The target is a phage transcriptional regulator from Alteromonadales.

Target sequence: MSATNSIVNYEKGAMKIIRNKQTYSARLLKLEEVLNLLSISKAYHFALLNEESKSFDPAYPKQISIGIRAVRYSEKELLEWIEIKKSGGRA

Starting nanobody, numbered sequentially along the chain: QVQLVESGGGLVQAGDSLRLSCAASGRTSRIKSMAWFRQAPGKEREFVAAISWSGGETYYADSVRGRFTISKDNAKNTVNLRMNSLKSEDTAIYYCAAGTLFDIDQISDTDFYFYWGQGTQVTVSS

Predicted structure:
């Protein structure tokens, strides 16, 4: 599992290694968790995935099927997508 | 792109049966689910039935369970809705829908389906 480190070093050689982003890189999210992570509506989520939608975004993470009845989303891919939006949306 | 065309609507009397058909064309290999929705005058579009494309599992709204049967023909890329014991409350425009996703928790949500037909009118007189 790969993570983006945030290192917070407290004085006197105390060290704290934070690998929370690396831990999240392997996590698969349910739809509810995706909506909470991105602060978006379910309608907008599906609009991002829908090729016929004005909001369609080919970079938005696609579903991952687990078995015949379950779909999940890669937390890593969602976080990467957020970074793309931050860069493009501020330009 | 996927095009959907419904057929089989009409005027019938209460208690009658009717069969709707939906033919899919275009890039149909991406279809993972198909569904029927309906919209009565002055009401929101409501879920009727859905079928998973690979496994053929079926799902029904409570209001139609036991009376309606959804089925598919993979060779013809069609979905059918057999409607028995029709009631005046079944009067609506019936829409065929298709999606490239399958998620049992979302099967009744209109936003889940990416492609829609033009609709076919079903009118049940008393």
């Amino acid at each position: 599992m790969s993570a983006t480190n945030s290192i917070v070093n407290y004085e006197k050689g105390a060290m704290k290694i934070i690998r929370n982003k690396q831990t999240y890189s392997a996590r698969l999210l349910k739809l509810e968790e995706v909506l909470n992570l991105l602060s978006i509506s379910k309608a907008y989520h599906f609009a991002l995935l829908n090729e016929e939608s004005k909001s369609f975004d080919p970079a938005y993470p696609k579903q991952i099927s687990i078995g015949i009845r379950a779909v999940r989303y890669s937390e890593k891919e969602l976080l990467e997508w957020i970074e793309i939006k931050k860069s493009g949306g501020r330009a | 792109q996927v095009q959907l065309v419904e057929s089989g609507g009409g005027l019938v009397q209460a208690g009658d049966s009717l069969r709707l058909s939906c033919a899919a064309s275009g890039r149909t290999s991406r279809i993972k689910s198909m569904a029927w929705f309906r919209q009565a005058p002055g009401k929101e579009r409501e879920f009727v039935a859905a079928i998973s494309w690979s496994g053929g599992e079926t799902y029904y709204a409570d209001s139609v369970r036991g009376r309606f049967t959804i089925s598919k023909d993979n060779a013809k890329n069609t979905v059918n809705l057999r409607m028995n014991s029709l009631k005046s409350e079944d009067t609506a425009i019936y829409y065929c829908a298709a999606g490239t996703l399958f998620d049992i928790d979302q099967i009744s949500d209109t936003d889940f389906y990416f492609y829609w037909g033009q609709g076919t009118q079903v009118t049940v007189s008393s």

All structures and binding effects described here come from computer predictions, not from measurements.

## Variant 1: F114L

The nanobody's Phe114, in the CDR3 loop, rests against the target's Leu49 and Asn50. Replacing it with leucine is expected to hurt binding, and the variant has no reliable predicted pose. Leucine keeps the hydrophobic character, so the broad, flat shape of the ring may be what matters.

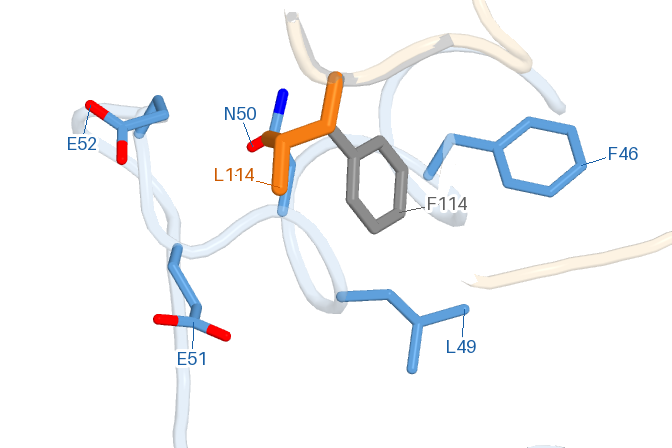
F114L laid onto the template's pose near Leu49 and Asn50, with the old side chain gray, the new one orange and target residues blue. The close-ups each come from a single predicted structure, whose polar contacts are dashed; some don't hold up in repeat predictions, and the text doesn't count them.

## Variant 2: L101G/F114N

Phe114 now becomes asparagine, while glycine replaces CDR3's Leu101, which touches the target's Phe46 and Gln63. The pair is expected to hurt badly, and no convincing complex emerges. Both mutations remove nonpolar surface, and either could be responsible.

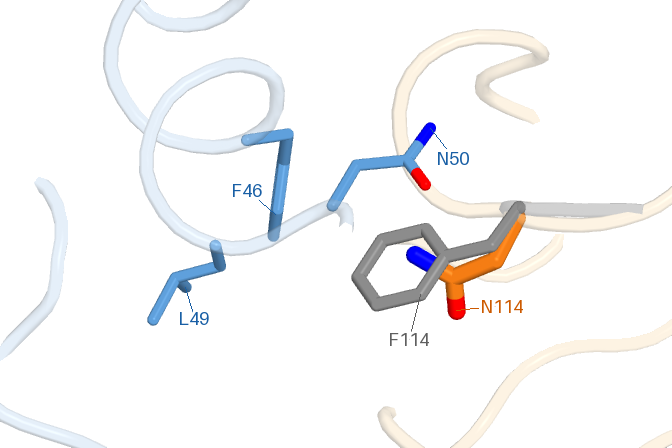
F114N laid onto the template's pose beside the target's Phe46, Leu49 and Asn50.

## Variant 3: F112Y/F114N

Here F114N is paired with an added hydroxyl on Phe112, a CDR3 residue lying against the target's helical Phe46. Again the change is expected to hurt severely, with the binding geometry left uncertain. F114N is the common thread with variant 2, but neither variant tests it alone.

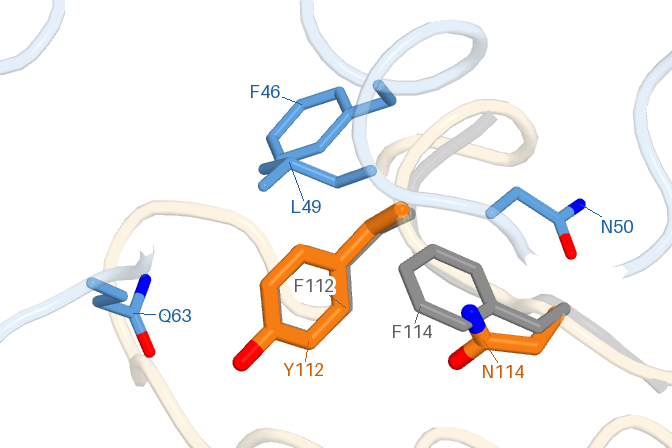
F112Y/F114N with the target's Phe46, Leu49, Asn50 and Gln63.

## Variant 4: F114P

Proline takes the place of the Phe114 ring that meets the target's Leu49 and Asn50. This is expected to hurt, and the nanobody cannot be placed with confidence. Proline's small ring probably covers less of the patch, and it also constrains the backbone.

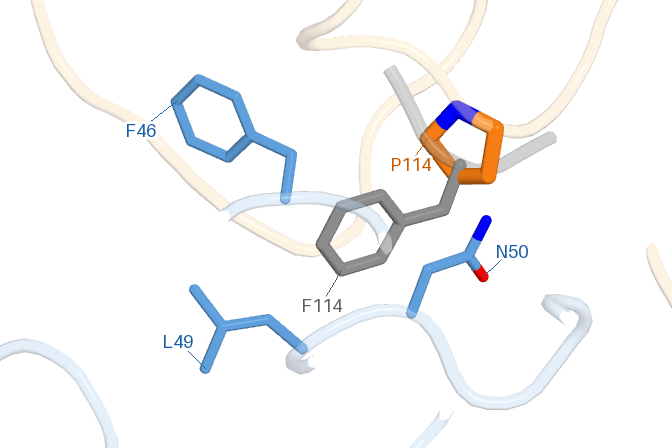
F114P near the target's Phe46, Leu49 and Asn50.

## Variant 5: R30Y/Y115F

Arg30 in CDR1 forms a salt bridge with the target's Glu51, and Tyr115 in CDR3 leans on neighboring Glu52. Changing them to tyrosine and phenylalanine is expected to hurt, leaving no dependable pose. Losing a positive charge and a hydroxyl plausibly suits this acidic loop poorly, though the two effects cannot be separated.

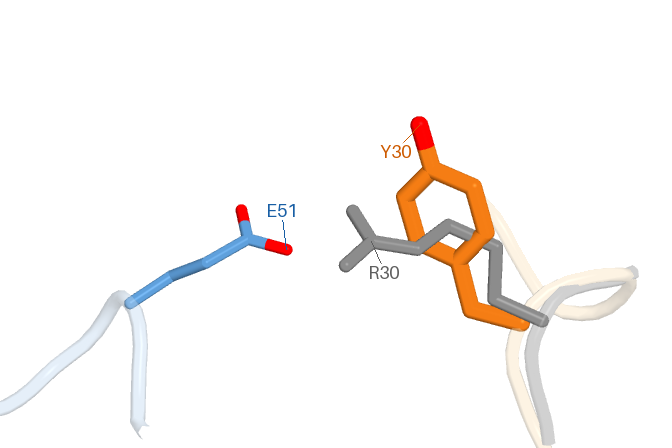
R30Y laid onto the template's pose next to the target's Glu51.

## Variant 6: D103S

Serine shortens and neutralizes CDR3's Asp103, which sits against Val71 on a target strand. The mutation is expected to hurt, and the docking becomes uncertain. Valine offers no partner for a charge, so the aspartate may matter for its size or for shaping the loop.

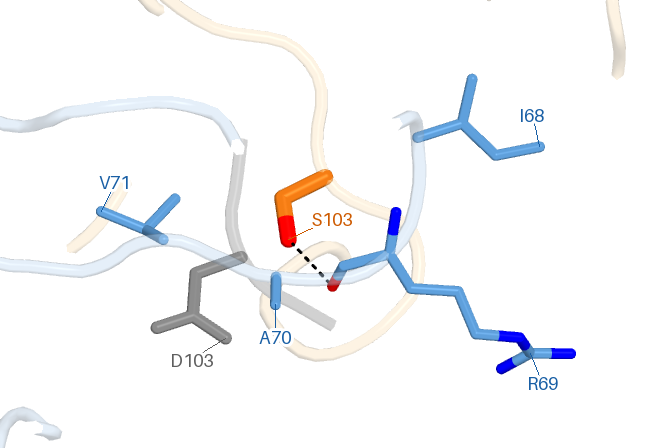
D103S alongside the target's Ile68, Arg69, Ala70 and Val71.

## Variant 7: F112Y/F114Q

Tyrosine replaces Phe112, the partner of the target's Phe46, and glutamine replaces Phe114 beside Leu49 and Asn50. Together they are expected to hurt greatly, and no trustworthy pose results. As in variant 3, making both positions more polar may spoil their fit to the hydrophobic helix face.

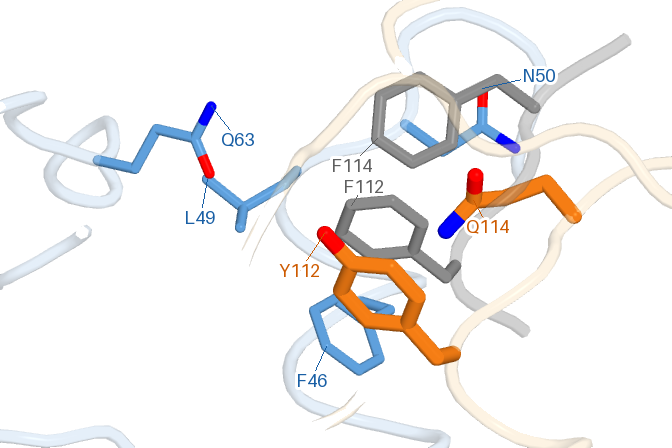
F112Y/F114Q with the target's Phe46, Leu49, Asn50 and Gln63.

## Variant 8: Y113W

Tyr113 lies between those two CDR3 phenylalanines but makes no consistent contact with the target. Tryptophan here is expected to help, and this variant becomes the template. The new ring makes no lasting contact either, so the interface does not explain the gain. It might support the loop's shape.

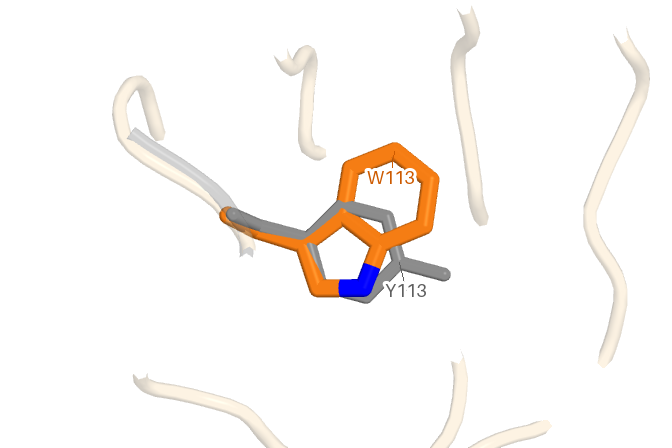
Y113W, with no target residue close enough to be drawn.

## Variant 9: L101V/Y115A

With Trp113 in place, valine shortens Leu101 beside the target's Phe46 and Gln63, and alanine removes the Tyr115 ring from Glu52. The combination is expected to hurt heavily, with no clear binding mode. Trimming two contact residues could cost packing at both sites, but their shares are unknown.

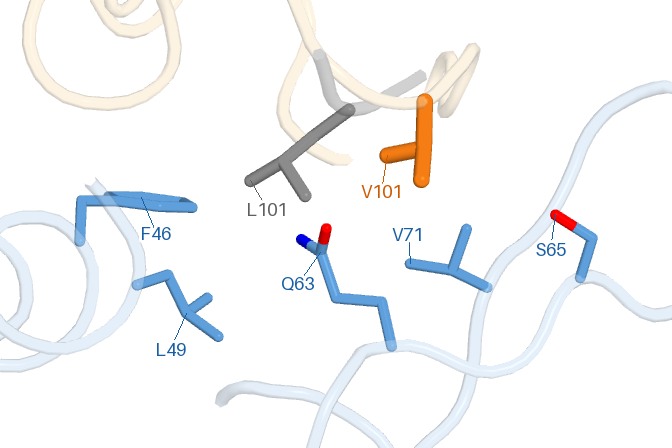
L101V among the target's Phe46, Leu49, Gln63, Ser65 and Val71.

## Variant 10: R30S/F112L

Serine replaces Arg30, the salt-bridge partner of the target's Glu51, and leucine replaces Phe112 at Phe46. This too is expected to hurt, and the pose is unresolved. Giving up either the charge pair or the contact between aromatic rings could account for it.

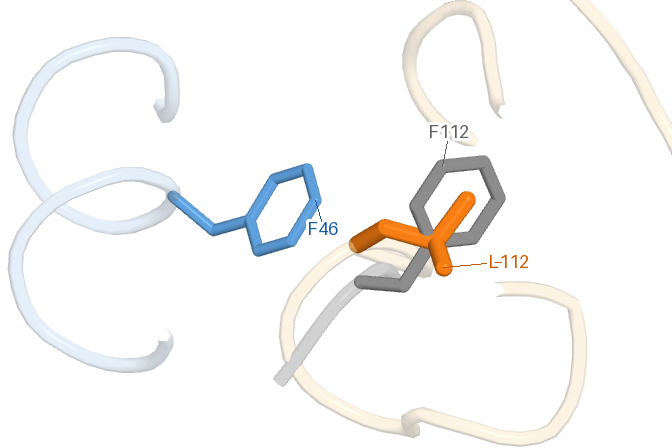
F112L beside the target's Phe46.

## Variant 11: F114M

Flexible, hydrophobic methionine stands in for Phe114 against the target's Leu49 and Asn50. It is expected to hurt a great deal, and the prediction settles on no credible pose. Taken with leucine and proline, this suggests that hydrophobicity alone cannot replace the aromatic ring.

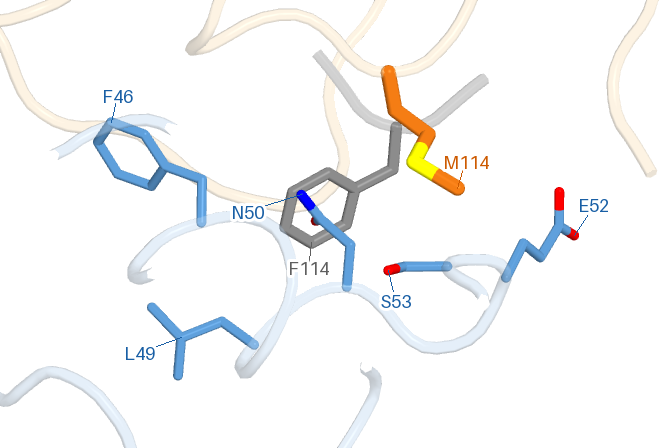
F114M near the target's Phe46, Leu49, Asn50, Glu52 and Ser53.

## Variant 12: F112W

Tryptophan enlarges the ring that Phe112 presents to the target's Phe46. It is expected to make little difference, so the template stays.

Trp112 keeps Phe46 and also reaches Val71. The nanobody's Leu101 gains contact with Val71, Phe102 meets the target's Arg69, and Ile104 forms a backbone hydrogen bond with that arginine. Meanwhile, the nanobody's Gln106 loses its contacts with Leu31 and Phe46 and its hydrogen bond to Lys42. The gains and losses appear to cancel.

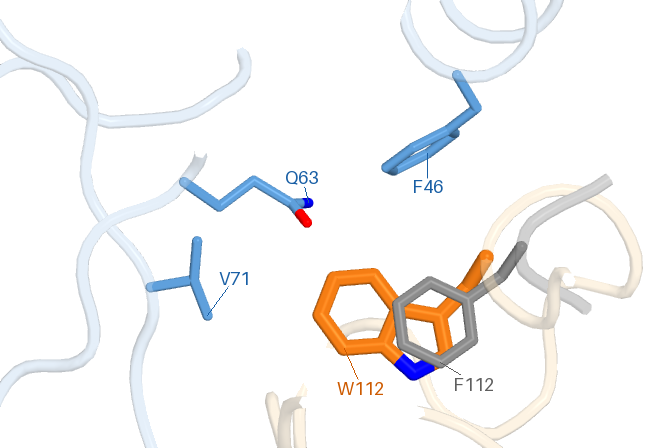
F112W with the target's Phe46, Gln63 and Val71.

## Variant 13: F102S/D109N

In CDR3, Phe102 hydrogen-bonds through its backbone to the target's Gln63, and Asp109 forms a salt bridge with Lys42. Changing them to serine and asparagine is expected to help, and both mutations join the template.

Ser102 preserves the backbone bond, which needs no ring. Asn109 only grazes Lys42 and Phe46, while the nanobody's Gln106 now rests against Lys42 instead of hydrogen-bonding to it. The salt bridge seems dispensable, but these contacts do not explain the improvement or show which mutation supplies it.

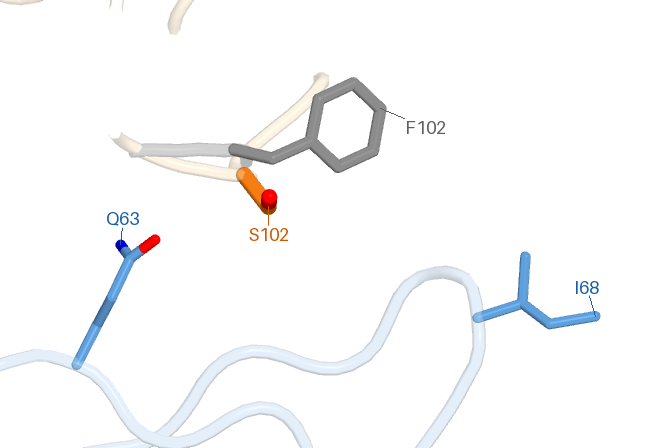
F102S near the target's Gln63 and Ile68.

## Variant 14: F112M

Methionine replaces the Phe112 ring facing the target's Phe46. The swap is expected to hurt, even though Met112 still touches Phe46. Since tryptophan is tolerated, a flat aromatic face probably fits here better than a flexible chain.

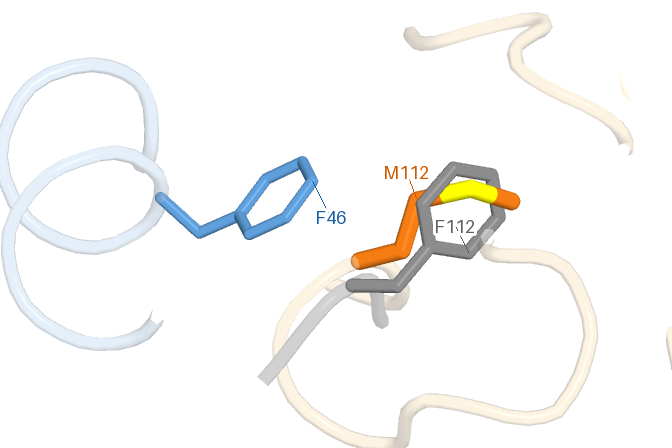
F112M beside the target's Phe46.

## Variant 15: Y59D/L101A/S108T

Tyr59 in CDR2 only brushes the target's Arg69. In CDR3, Leu101 touches Phe46 and Gln63, and Ser108 has no regular target partner. Mutating them to aspartate, alanine and threonine is expected to help, and all three are carried forward.

Asp59 forms a salt bridge with Arg69, which the nanobody's Glu57 now lies against and Ile104 hydrogen-bonds to, backbone to backbone. Ala101 keeps Gln63 but gives up Phe46, and Thr108 stays out of steady contact. The nanobody's Thr100 gains a hydrogen bond to Gln63 as Ser102 loses its own, and Gln106 leaves Lys42. The new charge pair is an appealing explanation, though it is not tested alone.

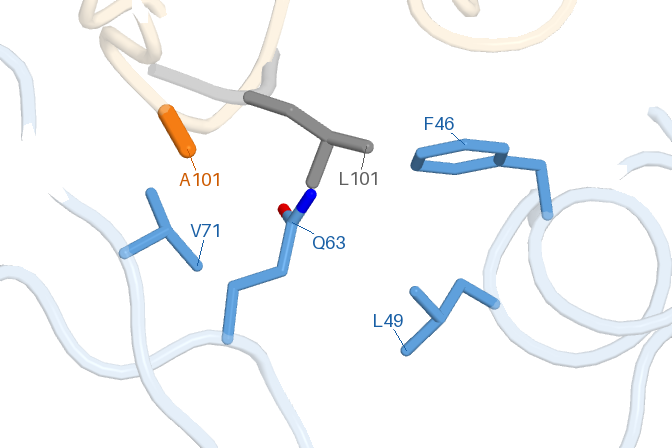
L101A with the target's Phe46, Leu49, Gln63 and Val71.

## Variant 16: A101G/Q106S/F112Y

Glycine replaces Ala101 at the target's Gln63, serine shortens Gln106 at Leu31 and Phe46, and tyrosine replaces Phe112, also at Phe46. This set is expected to hurt sharply and gives no reliable complex. A looser loop or disrupted packing around Phe46 could be the cause, and no single mutation can be blamed.

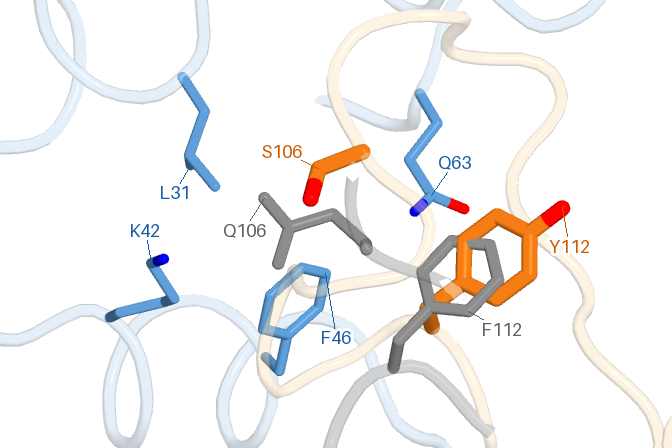
Q106S/F112Y laid onto the template's pose near the target's Leu31, Lys42, Phe46 and Gln63.

## Variant 17: G99A/T100P

Near the start of CDR3, Gly99 has no persistent target contact, while Thr100 hydrogen-bonds to the target's Gln63. Alanine and proline at these positions are expected to help, and both are kept.

Ala99 still has no steady partner, and Pro100 only skims Gln63, so new contacts do not account for the gain. Both substitutions restrict backbone motion and may hold the loop closer to its bound shape.

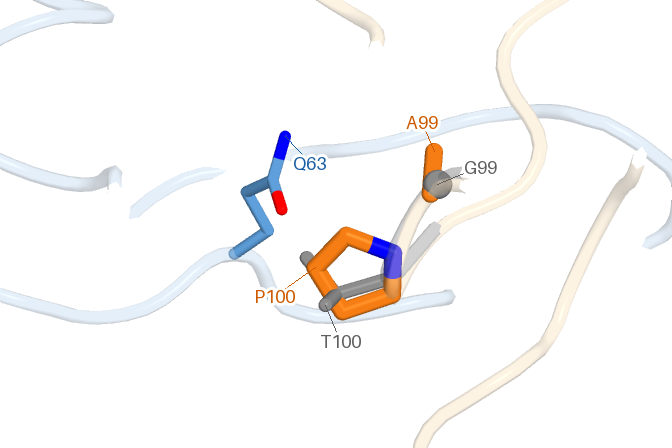
G99A/T100P near the target's Gln63.

## The resulting design

Variant 17 is the best overall, carrying Y59D/G99A/T100P/L101A/F102S/S108T/D109N/Y113W. It has a confidently modelled interface and is predicted to bind far better than the starting nanobody.

Final sequence: QVQLVESGGGLVQAGDSLRLSCAASGRTSRIKSMAWFRQAPGKEREFVAAISWSGGETDYADSVRGRFTISKDNAKNTVNLRMNSLKSEDTAIYYCAAAPASDIDQITNTDFWFYWGQGTQVTVSS

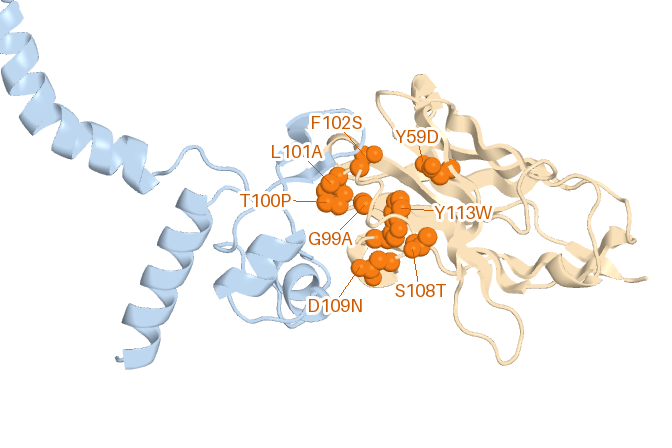
The whole final complex, with the target pale blue, the nanobody pale orange and side chains that differ from the start as orange spheres.

## What this target wants

The predictions favor aromatic side chains against the target's hydrophobic helix. Position 114 has the strongest evidence, with phenylalanine at Leu49 and Asn50 outperforming every replacement tried, all of them nonaromatic. Position 112 takes phenylalanine or tryptophan against Phe46, which the nanobody's Gln106 and Asp111 also touch.

Around that patch, the models favor complementary charges. The nanobody's Arg27 and Arg30 pair with the target's Glu51, while Tyr115 hydrogen-bonds to Glu51 and rests on Glu52. The target's Arg69 is met by the nanobody's acidic Glu57 and Asp59, along with Ser102 and the backbone of Ile104. Nearby, aspartate is preferred to serine at position 103, against Val71.

CDR3 also appears to benefit from residues that may steady it, namely Trp113 and the Ala99/Pro100 pair. A large side chain at 101 or 102 and the salt bridge to Lys42 all look optional.

The predictions argue against nonaromatic residues at 112 and 114. They also suggest caution with glycine at 101, tyrosine at 112, and replacing Arg30, Gln106 or Tyr115, although those mutations fare poorly only in combinations and are never tested alone.